# Designing a minibinder against a DUF4267 domain-containing protein

The target was a DUF4267 domain-containing protein from an Actinomycetes bacterium.

Target sequence: MEDRELATLLGWTRIGVGAAFVMAPAKTSKLWMGENVDSVFTRMAGRTLGARDLALGVGLLTAIRRDSPARGWLEAGVLADSVDTFSATVGLRRLPKIRSLLFIAAGAGSVVAGRRLTGSGDLA

Starting binder sequence: MPSSRILSIFEKLLEKAREAVLRHPGPEGVLEFQEWVLENGDEIEEEVEEELEEEERRRRRRR

Predicted starting complex, target first:
């Protein structure tokens, strides 16, 4: 997969995940964590996480579409995805196993892709 | 017919995020958008819930 195509996929993935958390934080968190997570804290945390991912995705796609340097957006995304993947891994004991493993795999793949893109420098 | 209200909410989110990151490229733009989401999150979620409930009622009436 070409670097530009991979970066575009990362951008849309972040937008999709971010929008799900912003638009339906309790339901999106429930898909990952189960029904006992619907609280004020969960909704606020979900909105914050979703807004972060949505903004990072929009920033990345905007940079790609304007042929502007994307490195900063890619680096921020790698950091965010690394933290998210680590949190999911630590929480694996208390979460639905199959869903958590799928999210961890997606997060790890996202981190690897982001590090490849920032390491190559082709989008800088 | 697709739920155009859900699409409108999604498009509004994209526009607000784009405005914030173009106004302040980098961390400040991300924080600005996060603040807007936190200030408006209850309204956004309520609009989404109302549309989802309407879609469910429309689906039940078709039976």
């Amino acid at each position: 997969m070409e670097d530009r195509e991979l970066a575009t996929l990362l951008g849309w993935t972040r937008i999709g995940v971010g929008a799900a958390f912003v638009m339906a934080p309790a339901k999106t968190s429930k898909l990952w964590m189960g029904e006992n997570v619907d609280s004020v804290f969960t909704r606020m945390a979900g909105r914050t996480l979703g807004a972060r991912d949505l903004a990072l995705g929009v920033g990345l796609l905007t940079a790609i579409r304007r042929d502007s340097p994307a490195r900063g957006w890619l680096e921020a995304g790698v950091l965010a995805d690394s933290v998210d993947t680590f949190s999911a891994t630590v929480g694996l004991r208390r979460l639905p196993k199959i869903r958590s493993l799928l999210f961890i795999a997606a997060g790890a793949g996202s981190v690897v892709a982001g590090r490849r893109l920032t390491g190559s420098g082709d989008l800088a | 017919m697709p739920s155009s209200r859900i699409l409108s909410i999604f498009e509004k989110l994209l526009e607000k995020a784009r405005e914030a990151v173009l106004r302040h490229p980098g961390p400040e733009g991300v924080l600005e958008f996060q603040e807007w989401v936190l200030e408006n999150g209850d309204e956004i979620e309520e609009e989404v819930e109302e549309e989802l409930e309407e879609e469910e009622r429309r689906r039940r009436r078709r039976r």

All structures and binding outcomes below were computed predictions, not measurements.

## The middle of helix 2 and the ends of helix 1

G41R, in binder helix 2, caused a large predicted loss of binding. Gly41 had just grazed target Arg47, and the variant could not be placed reliably on the target. A bulky, positive side chain probably crowded or repelled that arginine. The starting design remained the current lead.

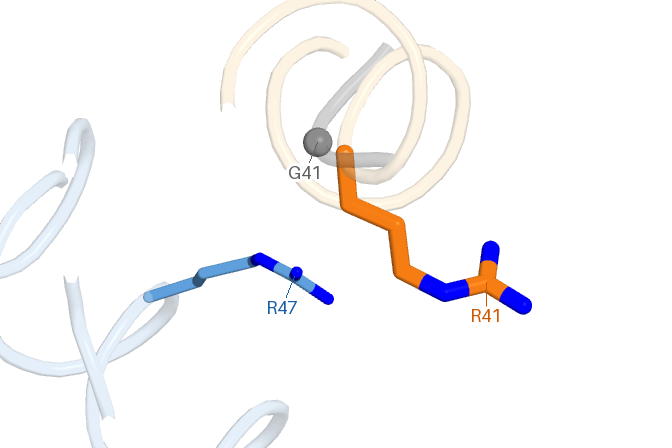
G41R beside target Arg47, with the old side chain in gray, the new one in orange and the target in blue. In every panel, a dashed line is a polar contact in that particular model; some don't hold up in repeat predictions, and the text doesn't count them.

R5K, early in helix 1, was predicted to be tolerated but brought no gain and was not kept. Neither side chain made a lasting target contact, and the positive charge was preserved.

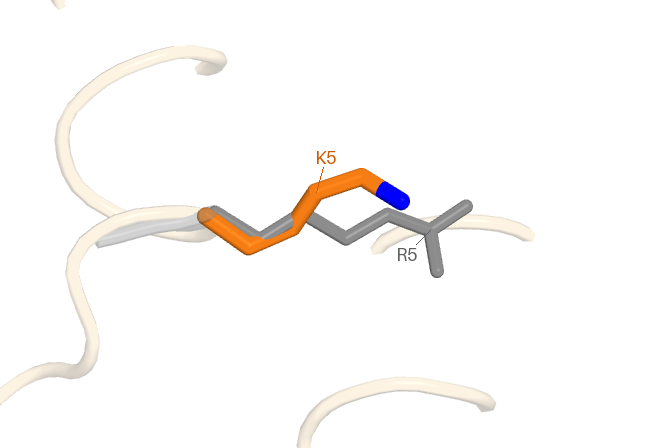
R5K, with no target residue near enough to be shown.

With M1S, V21L and R61A together, predicted binding was stronger. In helix 1, Val21 had rested against target Trp73, and the longer leucine also reached target Val58, although binder Leu22 loosened from target Arg66. Positions 1 and 61 had no stable contacts. Broader hydrophobic packing was a plausible explanation, but V21L was not tested alone. All three replacements entered the current lead.

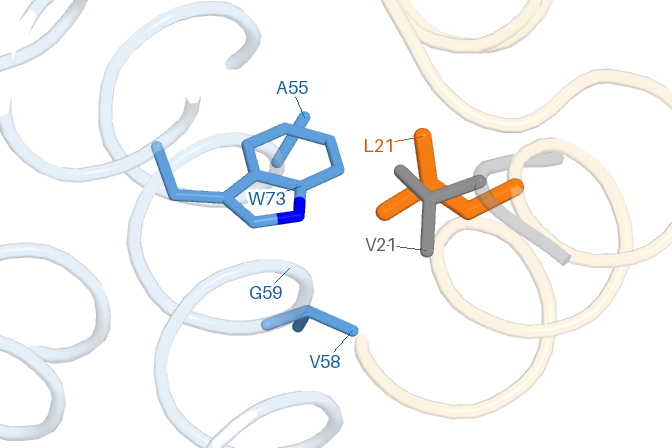
V21L with target Ala55, Val58, Gly59 and Trp73.

## Around target Arg47 and Ala51

The pair L22W and E45F was predicted to be damaging. In helix 2, Glu45 had formed salt bridges with target Arg43 and Arg47, whereas phenylalanine lay against target Val22, Met23 and Arg47. Binder Trp22 met target Arg66, and nearby contacts shifted, with binder Glu49 losing its salt bridge to target Lys27. The added packing apparently could not repay the lost charge pairs, and the variant was dropped.

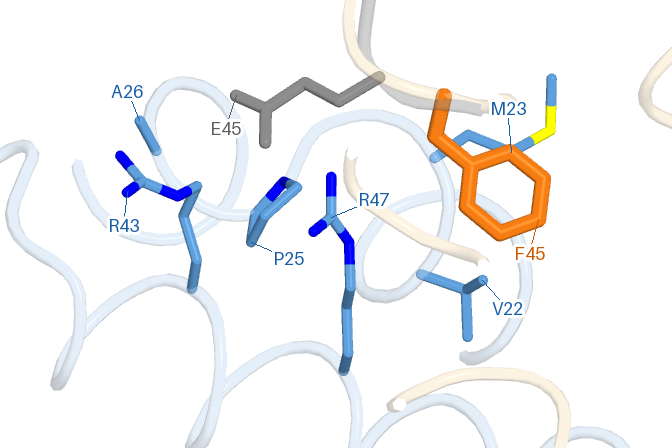
E45F among target Val22, Met23, Pro25, Arg43 and Arg47.

F33L, in helix 2, left predicted binding essentially unchanged. Leucine retained the ring's contacts with target Ala51 and Leu54 and added Ala55, while binder Ala17 took over from Leu13 against target Leu54. This nonpolar patch seemed not to require an aromatic ring. The current lead kept Phe33.

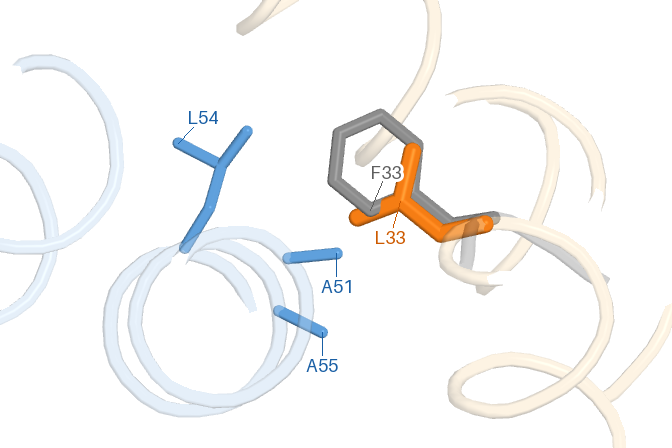
F33L facing target Ala51, Leu54 and Ala55.

Combining L13V, F33Y and E45K made predicted binding much weaker, with no credible bound arrangement. The replacements shortened a helix 1 side chain that had touched target Val22, Met23 and Leu54, added a hydroxyl near target Ala51, and reversed the charge facing target Arg43 and Arg47. Repulsion of Lys45 was a likely contributor, but the effects could not be separated. None was retained.

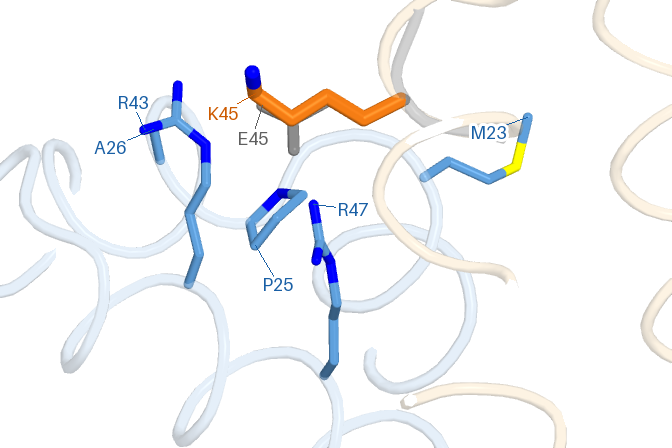
E45K near target Arg43 and Arg47, with the variant superimposed on the earlier design's pose.

L38M, in helix 2, produced neither a predicted gain nor a loss and was not adopted. Both hydrophobic side chains rested on target Met44, consistent with their similar size. Binder Glu45 lost its packing against target Arg43 but kept its salt bridges.

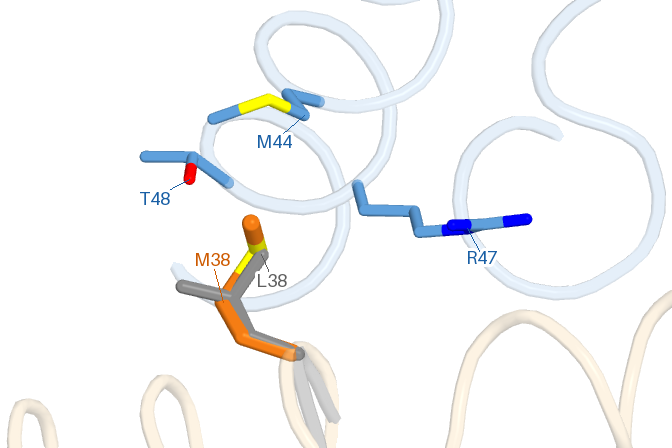
L38M with target Met44, Arg47 and Thr48.

A large predicted loss followed R18Y and F33Q. In helix 1, Arg18 had only brushed target Val58, and tyrosine formed a hydrogen bond to target Arg66. Gln33 hydrogen-bonded to the backbone of target Ala51 but lacked phenylalanine's contact with Leu54. Placing a polar amide on a nonpolar patch may have cost more than the new bonds returned, though Tyr18 could also have contributed. Both were discarded.

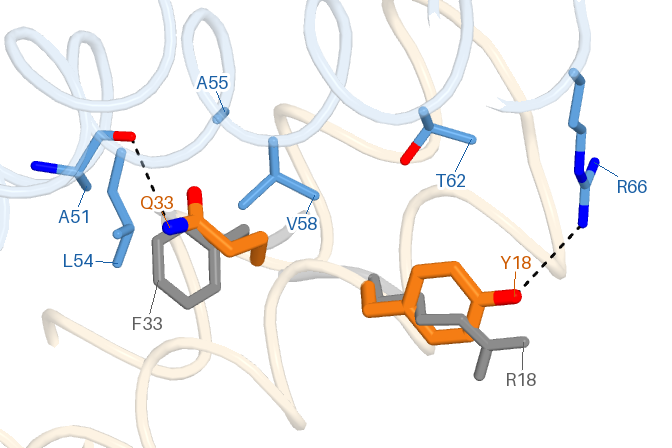
F33Q and R18Y with target Ala51, Leu54, Val58 and Arg66.

## The Met23 edge and Thr48 backbone of the target

I6L and E28R, early in helices 1 and 2 respectively, were predicted to be tolerated. Either side chain at position 6 only skimmed target Met23, and position 28 had no persistent partner, which probably explained why reversing its charge mattered little. The current lead was unchanged.

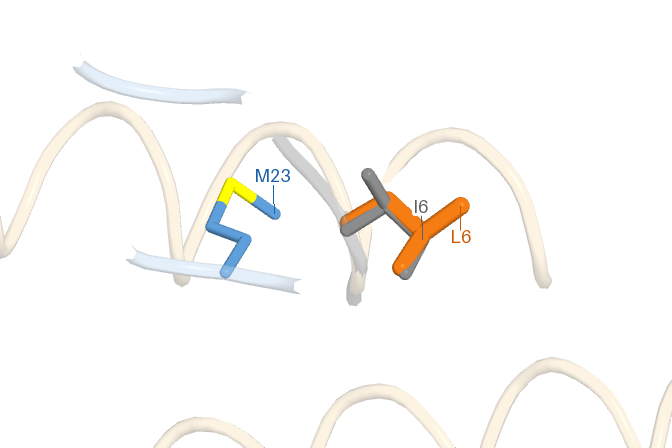
I6L near target Met23.

Predicted binding was far weaker with I9F, Q34T and L52M. In helix 2, Gln34 had hydrogen-bonded to the backbone of target Thr48; the shorter threonine kept only the contact with target Ala51. In helix 1, Phe9 engaged target Met23 less closely than isoleucine had, while Met52, in helix 2, settled against target Lys27. The missing hydrogen bond, the looser packing or both could have been responsible, and the variant was set aside.

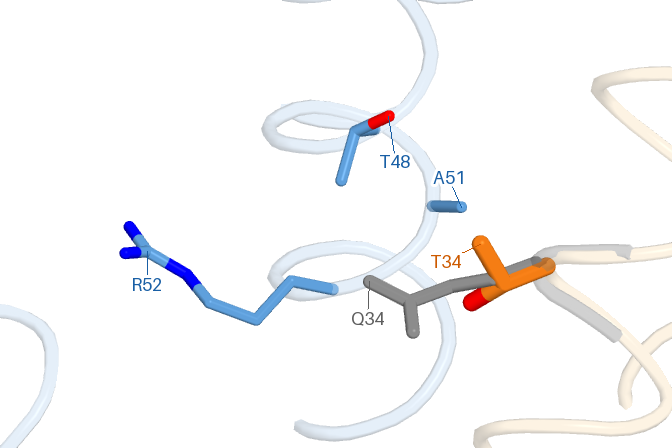
Q34T with target Thr48, Ala51 and Arg52.

R18P, Q34E and V37A together were predicted to be severely damaging, and no dependable complex emerged. Proline could have distorted helix 1, glutamate lacked the amide hydrogen that Gln34 had offered target Thr48, and alanine trimmed a side chain that had fitted among target Val22, Arg47 and Ala51. Any of these might have mattered, and none was carried forward.

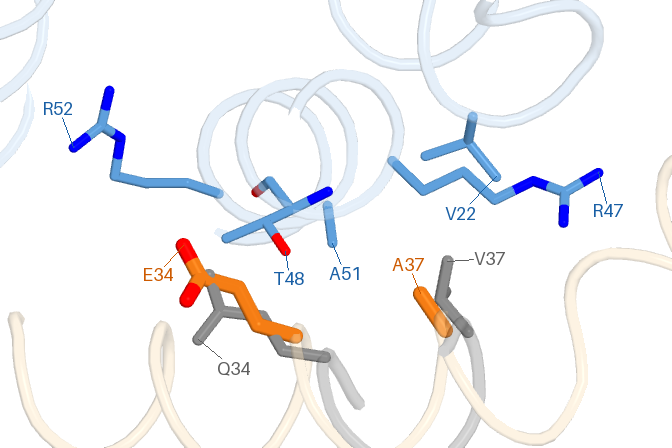
Q34E and V37A with target Val22, Arg47, Thr48 and Ala51.

## Target Ile15 and the binding face of helix 2

L14V with E49M gave a predicted gain. In helix 1, Leu14 had packed against target Ile15, whereas valine made only glancing contact with target Ile15, Leu54 and Val58. In helix 2, Met49 gave up glutamate's salt bridge to target Lys27 and lightly touched Ala24. These contacts did not explain the improvement. Both replacements joined the current lead.

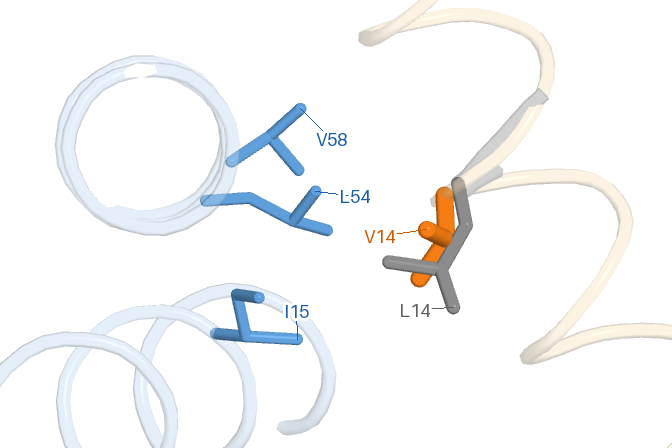
L14V with target Ile15, Leu54 and Val58.

E45V alone made predicted binding much weaker. Valine still touched target Pro25 but lost the packing with Arg43 and the salt bridges to Arg43 and Arg47. This single replacement gave the clearest evidence that these target arginines favored an acidic partner, and Glu45 stayed.

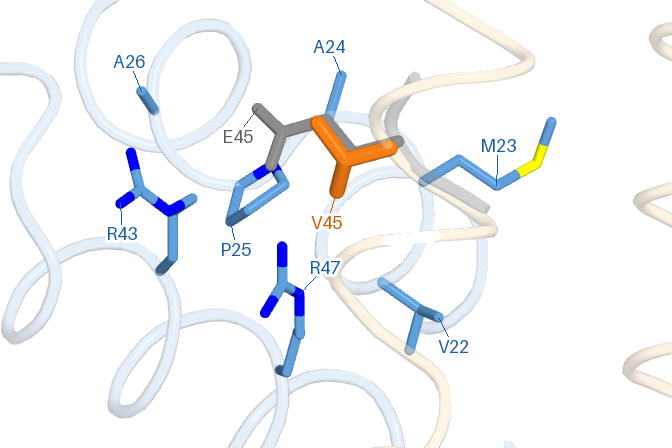
E45V near target Pro25, Arg43 and Arg47.

Q34F and V37Y brought a large predicted loss, leaving the binder without a convincing placement. Phenylalanine could not reproduce the hydrogen bond from Gln34 to target Thr48, and two aromatic rings probably overfilled the space around target Ala51, which both original residues had touched. The pair was rejected.

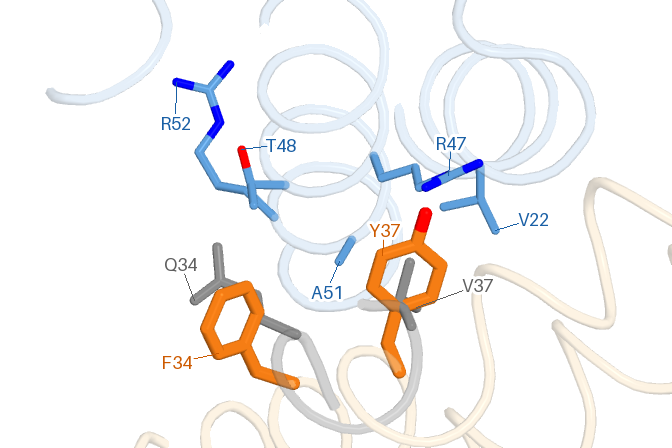
Q34F and V37Y with target Val22, Arg47, Thr48 and Ala51.

## Along helix 1 and across to helix 2

With L13V, L22E and L52M, predicted binding stayed about the same. Val13 held on to target Val22 but lost Met23 and Leu54. Glu22 formed a salt bridge with target Arg66, and Met52 leaned on target Lys27. Binder Phe10 and Leu21 picked up target Met23 and Ala55 respectively, while binder Ala17 and Val30 lost target Val58 and Trp73. Gains and losses may have cancelled, and the variant was not kept.

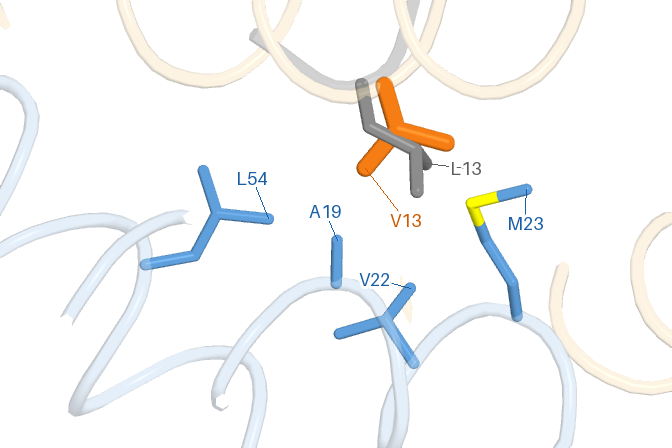
L13V with target Ala19, Val22, Met23 and Leu54.

S4P was predicted to be advantageous. Neither residue consistently touched the target, so contacts offered no explanation. Proline often suits the first turn of a helix and may have steadied the start of helix 1. It became part of the current lead.

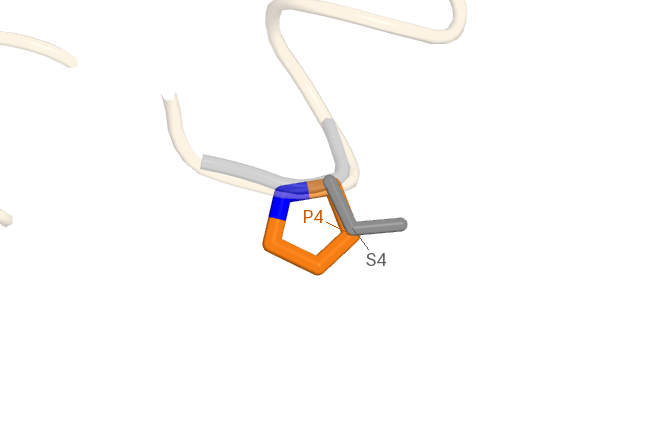
S4P, with no target residue within drawing distance.

A17G, V30A and D42L were together predicted to be highly damaging. Gly17, in helix 1, scarcely reached target Val58. In helix 2, Ala30 lost target Trp73 and loosened from Ala55, and Leu42 exchanged a salt bridge with target Arg47 for simple packing. Binder Leu13 and Val37 also lost contacts, and Gln34 lost its hydrogen bond. The whole interface seemed to slacken, though no single replacement could be blamed, and none was kept.

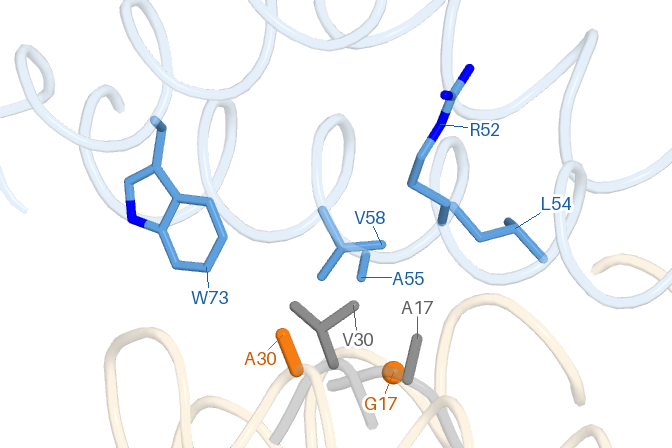
V30A and A17G with target Leu54, Ala55, Val58 and Trp73.

## The whole interface

The best design carried M1S, S4P, L14V, V21L, E49M and R61A. Its predicted binding was much stronger than that of the starting design, and its interface was modelled with confidence.

Final binder sequence: SPSPRILSIFEKLVEKAREALLRHPGPEGVLEFQEWVLENGDEIEEEVMEELEEEERRRRARR

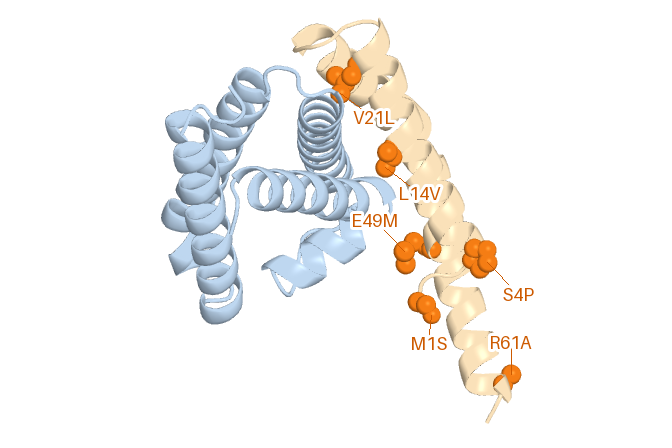
The final complex, with the target in pale blue, the binder in pale orange and the side chains that differ from the start as orange spheres.

The predictions favored a hydrophobic face spread over both binder helices. Ile9, Phe10, Leu13, Ile44 and Val48 covered target Ile15, Ala19, Val22 and Met23. Binder Ala17, Leu21, Val30 and Phe33 covered target Ala51, Leu54, Ala55, Val58 and Trp73, with leucine serving about equally well at position 33.

Beside this face, the favored designs paired acidic Asp42 with target Arg47, and Glu45 with target Arg43 and Arg47. They kept Gln34 as a hydrogen-bond donor to target Thr48, a compact valine at position 37, and Gly41, whose backbone hydrogen-bonded to target Arg47 in the final model.

The predictions argued most directly against arginine at binder position 41 and against removing the acid at 45. From combined replacements, and so less certainly, they also disfavored aromatic bulk at 34 and 37, polar residues at 33, smaller residues at 17 and 30, and proline at 18.